# Substitutions in a minibinder against Frog virus 3 ICP-18

The target is immediate-early protein ICP-18 from Frog virus 3.

Target sequence: MRMIQAYLCDSVSGEPYTCKGDLCEIPFNRNFTIDLVNLSVSTEFQVKITMTPHHDLGTFVVEPKNVFSIKRAVKGDAAFKVERAAGWLPDTPQVLTLFVYERLNPVEWHSECMYENLETDGGTVIVPGEATGQRFGTATEVPTMFLFKRMFVVKGV

Starting binder sequence: SKLARQLAAIGKQIKDIKRVQKKKAKLRERHRQRLEKKNRAKYYGEEGLTEEEEAQDAKDKKEYKRLSKKLDRMLARLARMIAEAQQ

Computed backbone of the complex, before any changes:
């Protein structure tokens, strides 16, 4: 089992959508979130999220023992949802790709502090705002190591 | 179906974890505000914390630690639920 898990969740109920392999069927016009679950006691993960073909949704840091619900892209203010294609064109599934990295030397920002203070400080991680106004902070740049890629093929139903 | 029920339970556990995270964030912000007040007293001669404020900060610290231990248990349960759903 990977120590970082990702789910596409309904924004209202919070329930994860069932995916068959990479395929996730999400109702049209329903807002969803990308929920990142870090089960690690000590590893900070960095997740870059893209949508097909070159739409960068942002890069997000998930602290150890934490859940981070991403409700919108870093740039922009719109919630994620699946909309019908306009006109006569068929609805084309969108591909959400998560590039997962381990942050190296996260201990360095804690090297002069006790590890218990790590829990109390919450690190430099983004504080979610309200659903339509989720706010992001900035995280310190550190070296990273790529771990794996996760894909969601999002199809409207 | 069995998987649908498992995912619903995972979602509920995630929601409950978020609620605990929010409570911890509130306590952290209150502590940060008290540290700011102490700083202003030290460097600008403003009023420091009262005995009552110091006592409340100590209570907040104990509650923060309690919530941290609770969160550890909730995350351990979530890990088991995820492992079961994947197998």
């Amino acid at each position: 089992m990977r120590m970082i898990q990702a789910y596409l969740c309904d924004s209202v109920s919070g329930e994860p959508y069932t995916c068959k392999g990479d395929l996730c069927e999400i109702p049209f016009n329903r807002n969803f979130t990308i929920d990142l679950v870090n089960l690690s006691v000590s590893t900070e993960f960095q997740v870059k999220i893209t949508m097909t073909p070159h739409h960068d949704l942002g890069t997000f840091v998930v602290e150890p023992k934490n859940v981070f619900s991403i409700k919108r892209a870093v740039k922009g203010d719109a919630a994620f949802k699946v909309e019908r294609a306009a006109g006569w064109l068929p609805d084309t599934p969108q591909v959400l790709t998560l590039f997962v990295y381990e942050r190296l030397n996260p201990v360095e920002w804690h090297s002069e502090c006790m590890y218990e203070n790590l829990e109390t400080d919450g690190g430099t991680v983004i504080v979610p705002g309200e659903a339509t106004g989720q706010r992001f902070g900035t995280a310190t740049e550190v070296p990273t190591m790529f771990l794996f890629k996760r894909m969601f093929v999002v199809k409207g139903v | 179906s069995k998987l649908a029920r498992q995912l619903a339970a995972i979602g509920k556990q995630i929601k409950d974890i978020k609620r605990v995270q929010k409570k911890k964030a509130k306590l952290r912000e209150r502590h940060r505000q008290r540290l700011e007040k102490k700083n202003r007293a030290k460097y600008y001669g403003e009023e420091g914390l009262t005995e009552e404020e110091e006592a409340q900060d100590a209570k907040d610290k104990k509650e923060y630690k309690r919530l941290s231990k609770k969160l550890d248990r909730m995350l351990a349960r979530l890990a088991r639920m995820i492992a079961e759903a994947q197998q």

Every structure and effect described here comes from a computer model's prediction, not from measurement.

## I10L + G11V + Q21N

On the binder's first helix, I10 grazes target Y7, and G11 lies at the edge of target G14 and P16. Binder Q21 hydrogen-bonds to target N66 and rests against V67. Would you call this mutant a gain or a loss for binding?

A predicted loss. The model cannot place the binder with confidence, so there are no new contacts to read. Asparagine may be too short to stand in for glutamine, or valine may crowd the target loop.

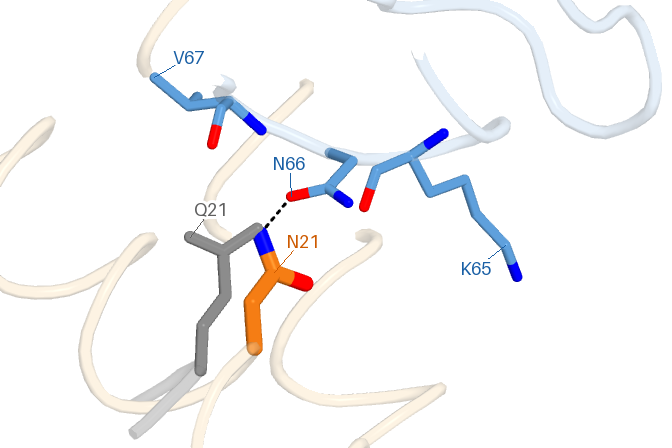
Q21N beside target K65, N66 and V67, with the old side chain in gray, the new one in orange and target residues in blue. Dashes in these pictures mark polar contacts in a single prediction; the description keeps to bonds found in a majority of the models.

## A8Y + Y64L + I82N

Binder I82, on the second helix, nestles against target M1, Q5 and Y7. Binder A8 brushes target E15, while Y64 has no regular partner. Do these substitutions make a weaker binder?

Yes, it is predicted to be weaker, and its position becomes uncertain. A plausible cause is I82N, which puts a polar amide where a hydrophobic side chain covered the target.

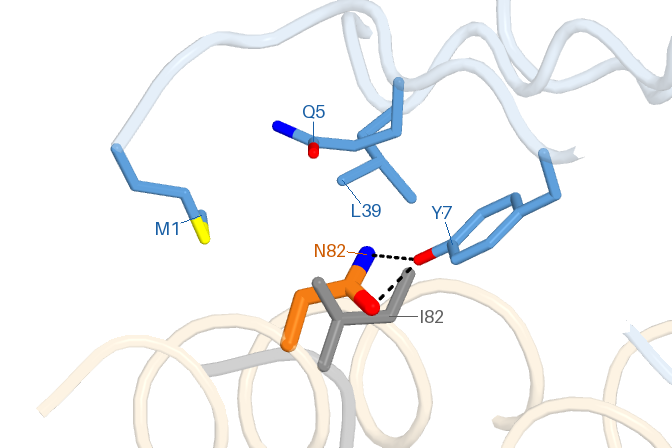
I82N with target M1, Q5, Y7 and L39.

## K15R + L71K

Binder K15 hydrogen-bonds to the backbone of target S13, and binder L71 only just reaches target K65. What is the binding outcome of putting arginine at 15 and lysine at 71?

A predicted improvement, and this mutant becomes the working design. R15 keeps the S13 bond and adds a salt bridge to target E15. K71 hydrogen-bonds to the target's K65 backbone and to N66. Arginine can engage several partners at once, and lysine supplies a hydrogen-bond donor that leucine lacks, so either or both could explain the gain.

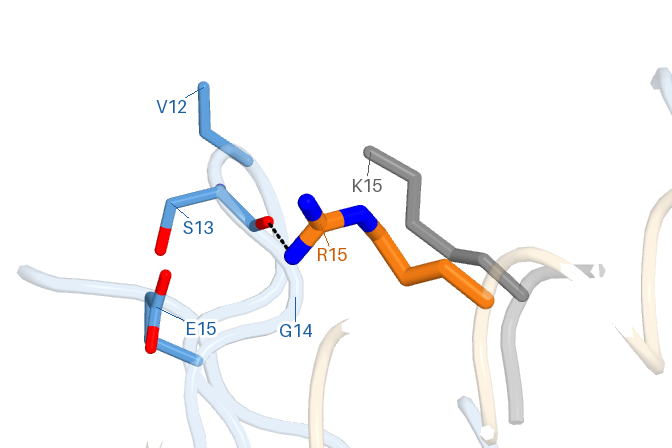
K15R with target V12, S13, G14 and E15.

## G11W + K22W + A79F

Three aromatic side chains enter the binder. G11 skims target G14 and P16, K22 makes no lasting contact, and A79 sits against target L39. Does this mutant lose affinity?

Yes, predicted affinity falls sharply, and no reliable complex emerges. Glycine and alanine probably let the helices lie close to the target, where large rings would hold them away.

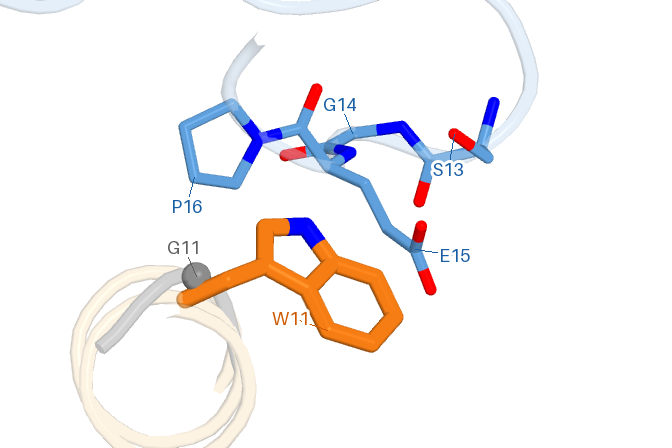
G11W with target S13, G14, E15 and P16.

## G11S + A83E

Binder G11, next to target G14 and P16, now becomes serine. Binder A83, in faint contact with target M1, becomes glutamate. Does the pair improve binding?

No, modelled binding is far worse, with no clear placement. Even serine may be too large at 11, or a charge may sit poorly against the target's methionine. This mutant cannot separate the two.

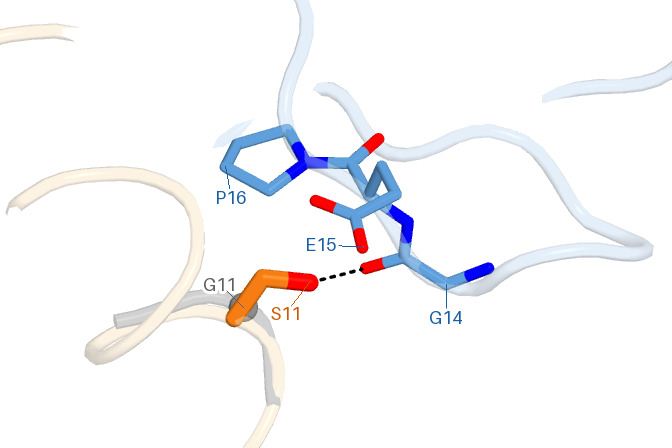
G11S with target G14, E15 and P16.

## R15L + R30K + K71L

Binder R15 bonds to the target's S13 backbone and E15, and binder K71 to its K65 backbone and N66. Both become leucine, alongside a conservative swap at binder R30, off the interface. Good or bad for binding?

Very bad, by prediction, and the binder has no settled position. Leucine's side chain cannot form hydrogen bonds or salt bridges, so the likely cost is the loss of both polar anchors.

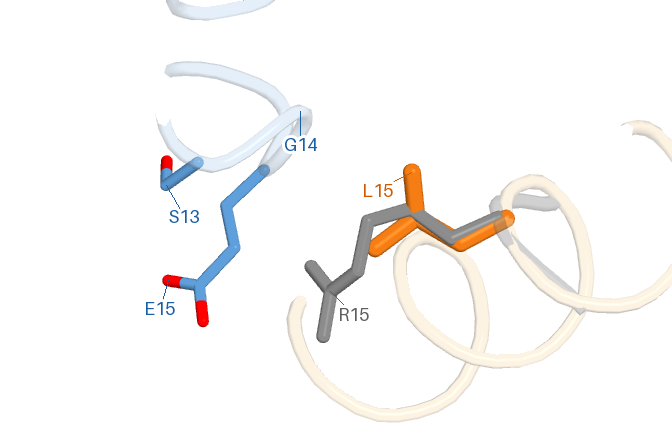
R15L with target S13, G14 and E15.

## A8N + I10F + L27I

In the working design, I10 leans on target Y7, A8 grazes target E15, and L27 has no steady partner. Would you expect a gain or a loss?

A large predicted loss, without a trustworthy bound structure. Pairing phenylalanine with tyrosine can be favorable, but the ring may not fit the space isoleucine fills. Asparagine at 8 could also destabilize the helix.

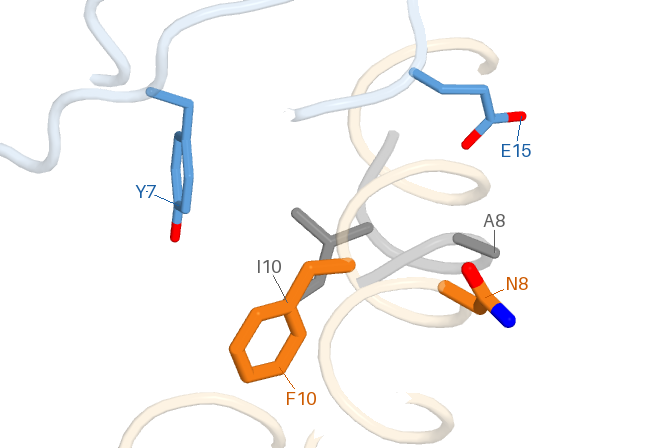
I10F and A8N with target Y7 and E15.

## R15H + L75E + I82Q

Binder R15 holds target S13 and E15, binder L75 lies along target K65, and binder I82 covers target M1, Q5 and Y7. Does replacing all three weaken binding?

Yes, computed binding is much weaker, and the arrangement is unresolved. Glutamate could in principle pair with target K65, but it sacrifices leucine's nonpolar surface. Histidine's shorter reach and glutamine's polarity may add to the damage.

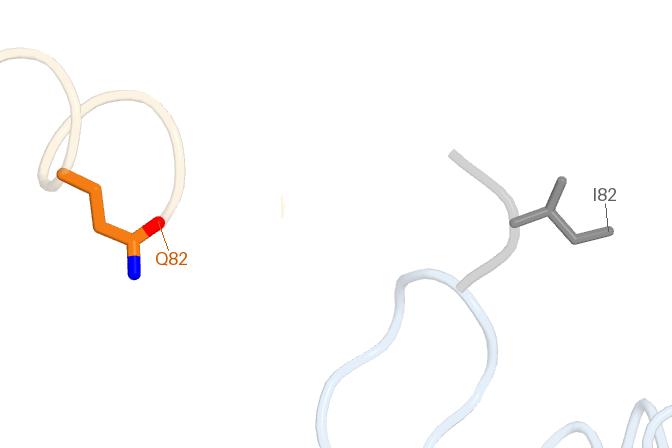
I82Q, with the old binder laid onto the new pose and no target residues drawn.

## I14H + H31R + K71E

Binder I14 sits against target Y7 and V37, while binder H31 has no consistent contact. Binder K71 bonds to the target's K65 backbone and N66. What happens to binding?

A steep predicted reduction, with no dependable placement. Histidine probably suits the hydrophobic patch less well than isoleucine, and a charged glutamate cannot donate the hydrogen bonds that lysine does.

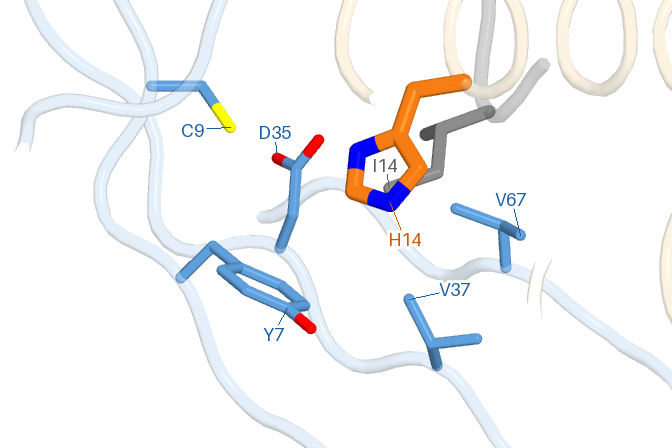
I14H with target Y7, C9, D35, V37 and V67.

## K18W + I82T + A83L

Binder K18 meets the target through a salt bridge to D35, a hydrogen bond to S69 and packing against V67. Binder I82 covers target M1, Q5 and Y7, with its neighbor A83 just touching M1. Is affinity lost?

Yes, heavily, according to the model, which finds no convincing complex. Tryptophan or leucine may be too bulky in these places, and threonine offers less hydrophobic surface than isoleucine.

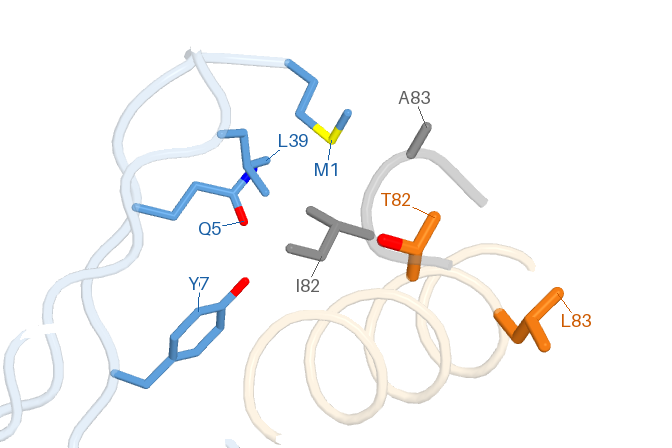
I82T and A83L with target M1, Q5, Y7 and L39.

## A4K + K18L + R28M

Binder K18, with its links to target D35, V67 and S69, becomes leucine this time. Binder A4 has no regular contact, and binder R28 brushes target Y115. Does this improve binding?

Yes, in the prediction, and all three substitutions join the working design. L18 gives up the salt bridge and hydrogen bond but packs against target V67 and S69. Neither K4 nor M28 holds a steady contact. Elsewhere, binder L78 settles onto target V37 and binder A83 onto target M1.

Leucine may let the helices seat more snugly on the target's strands, although its contribution is not isolated.

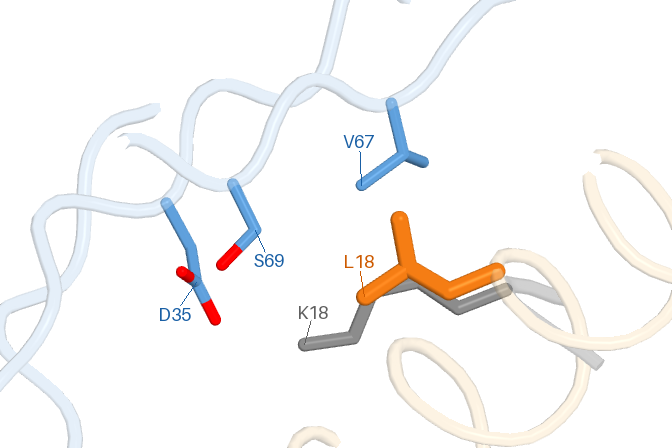
K18L with target D35, V67 and S69.

## Q21V + K71L + A79Y

Binder Q21 now rests on target V67 and hydrogen-bonds to its backbone. Binder K71 bonds to target K65 and N66, and binder A79 meets target L39. Is this trio good or bad for binding?

Bad, by a wide predicted margin. V21 and L71 lose the hydrogen bonds and only graze target N66 and K65, respectively, while Y79 lies on target M1 and M3.

The surrounding contacts shift too. Binder I14, M28 and H31 pick up target V67, M114 and Y115, in that order, while binder I17, L18 and L78 let go of V67, S69 and V37. The new contacts apparently cannot make up for the lost bonds and packing.

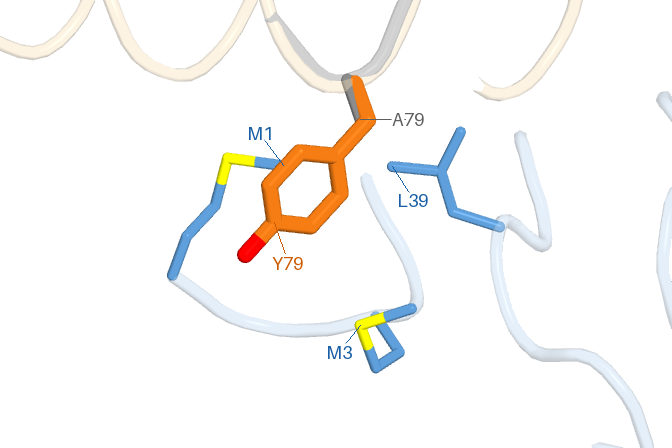
A79Y with target M1, M3 and L39, the old binder laid onto the new pose.

## R15K + L18Q + E36T

Binder R15 lies against target S13 and G14 and bonds to their backbone. Binder L18 covers target V67 and S69, and binder E36 has no stable partner. Gain or loss, in your view?

A large loss, the model suggests. K15 bonds instead to the backbone of target V12 and S13, and Q18 keeps only V67. Binder L3, L7 and I14 gain packing on target T18, P16 and V67, respectively, but I14 leaves target Y7 and binder A83 leaves target M1. Arginine's flat head and leucine's nonpolar branch may both matter for fit, so keeping the charge at 15 is no guarantee.

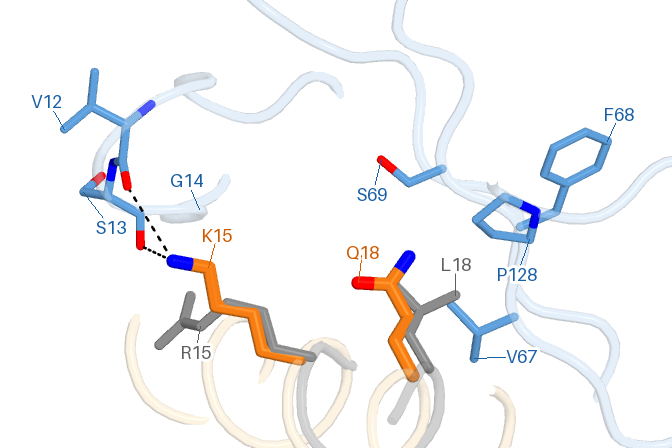
R15K and L18Q with target residues including V12, S13, G14, V67 and S69, the old binder laid onto the new pose.

## D60N + K62A + A83V

On the binder's second helix, D60 and K62 make no lasting contact, while A83 rests on target M1. Does this mutant bind more weakly?

No, it is predicted to bind more strongly, and it becomes the working design. V83 still packs against M1, and N60 and A62 stay off the interface. Valine may cover the methionine more fully, but the contact partners are unchanged and do not establish the cause.

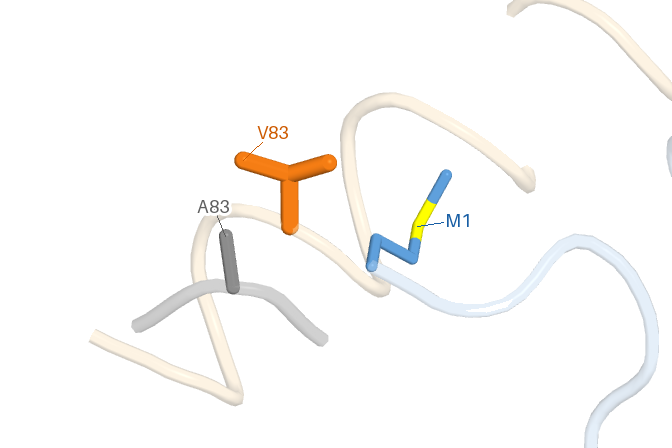
A83V with target M1.

## K24M + Y64H

Neither binder K24 nor binder Y64 touches the target consistently. What is the outcome of changing them to methionine and histidine?

No meaningful shift in predicted binding, so the working design stays as it is. H64 hydrogen-bonds to and rests on target Y115, while M24 finds no partner. Binder M28 gains target Y115 and L118, and binder Q21 bonds to target N66, but binder I82 loses target Y7. Gains at the edge may be offset by that lost packing.

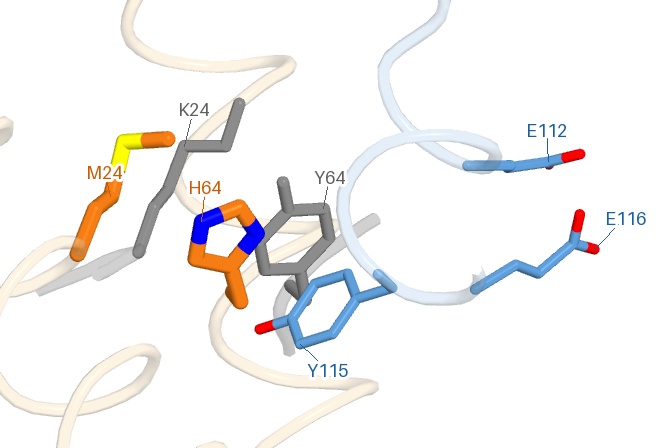
Y64H and K24M with target E112, Y115 and E116.

## A8I + Q21L + Y64K

Binder A8 lightly touches target E15 and P16. Binder Q21 both packs against target V67 and bonds to its backbone, and binder Y64 has no steady contact. Does this mutant lose affinity?

Yes, expected affinity drops greatly, and the binder cannot be placed reliably. Leucine is close to glutamine in size but cannot make its hydrogen bond, a plausible cause. Isoleucine at 8 might also crowd the target loop.

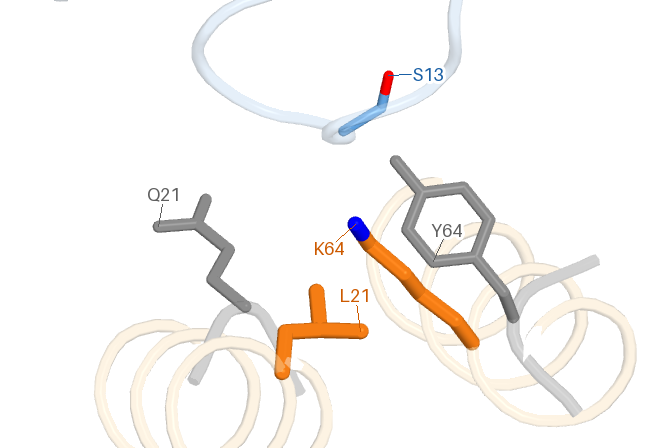
Q21L and Y64K with target S13, the old binder laid onto the new pose.

## M28R + E47P + E53D

Binder M28 is in the first helix, E47 in the connecting loop and E53 in the second helix. None has a regular target partner. Do these substitutions improve binding?

No, predicted binding is far worse, with no well-defined complex. The contacts do not explain this, though proline might alter the turn that aligns the helices.

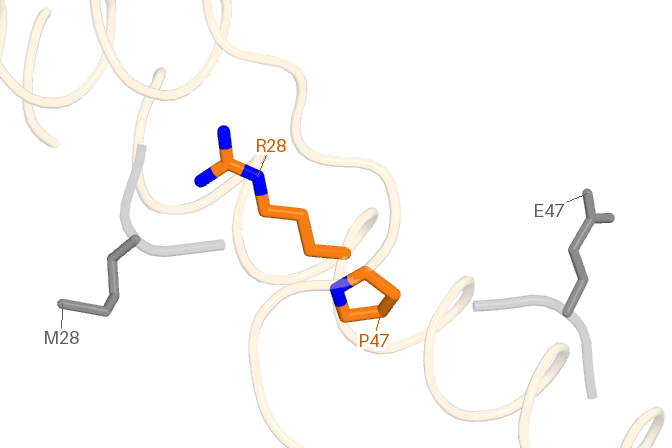
M28R and E47P, with the old binder laid onto the new pose and no target residues drawn.

## The final design

The best design carries A4K + K15R + K18L + R28M + D60N + K62A + L71K + A83V. It is predicted to bind far better than the starting binder, and its interface is modelled with confidence.

Final sequence: SKLKRQLAAIGKQIRDILRVQKKKAKLMERHRQRLEKKNRAKYYGEEGLTEEEEAQDAKNKAEYKRLSKKKDRMLARLARMIVEAQQ

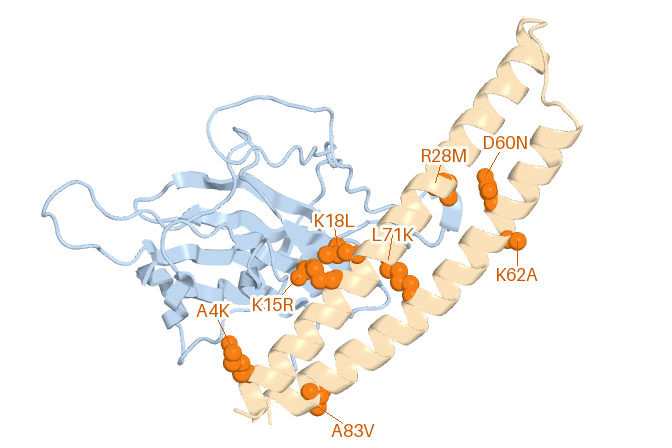
The whole final complex, with the target in pale blue, the binder in pale orange and side chains that differ from the start as orange spheres.

## What this target wants from a binder

The predictions favor two helices that lay medium-sized aliphatic side chains across the target's strands and nearby loops. Binder L7, I10 and I14 gather around target Y7, with I14 and L78 on target V37, and I17 and L18 on target V67. Binder I82 covers target M1, Q5 and Y7, and binder V83 joins it on M1.

Around that core, they favor long polar side chains that reach the target's backbone: binder R15 to G14, Q21 to V67 and K71 to K65, with K71 also bonding to target N66. Target K65 is further held by a salt bridge from binder D72 and packing from L75, while binder Q86 hydrogen-bonds to target Q5.

The predictions argue against enlarging binder A8, G11 or A79, putting polar residues at 14, 75 or 82, or replacing R15, Q21 or K71. Proline in the connecting loop also deserves caution. Because every mutant combines substitutions, these preferences are inferences from the overall pattern.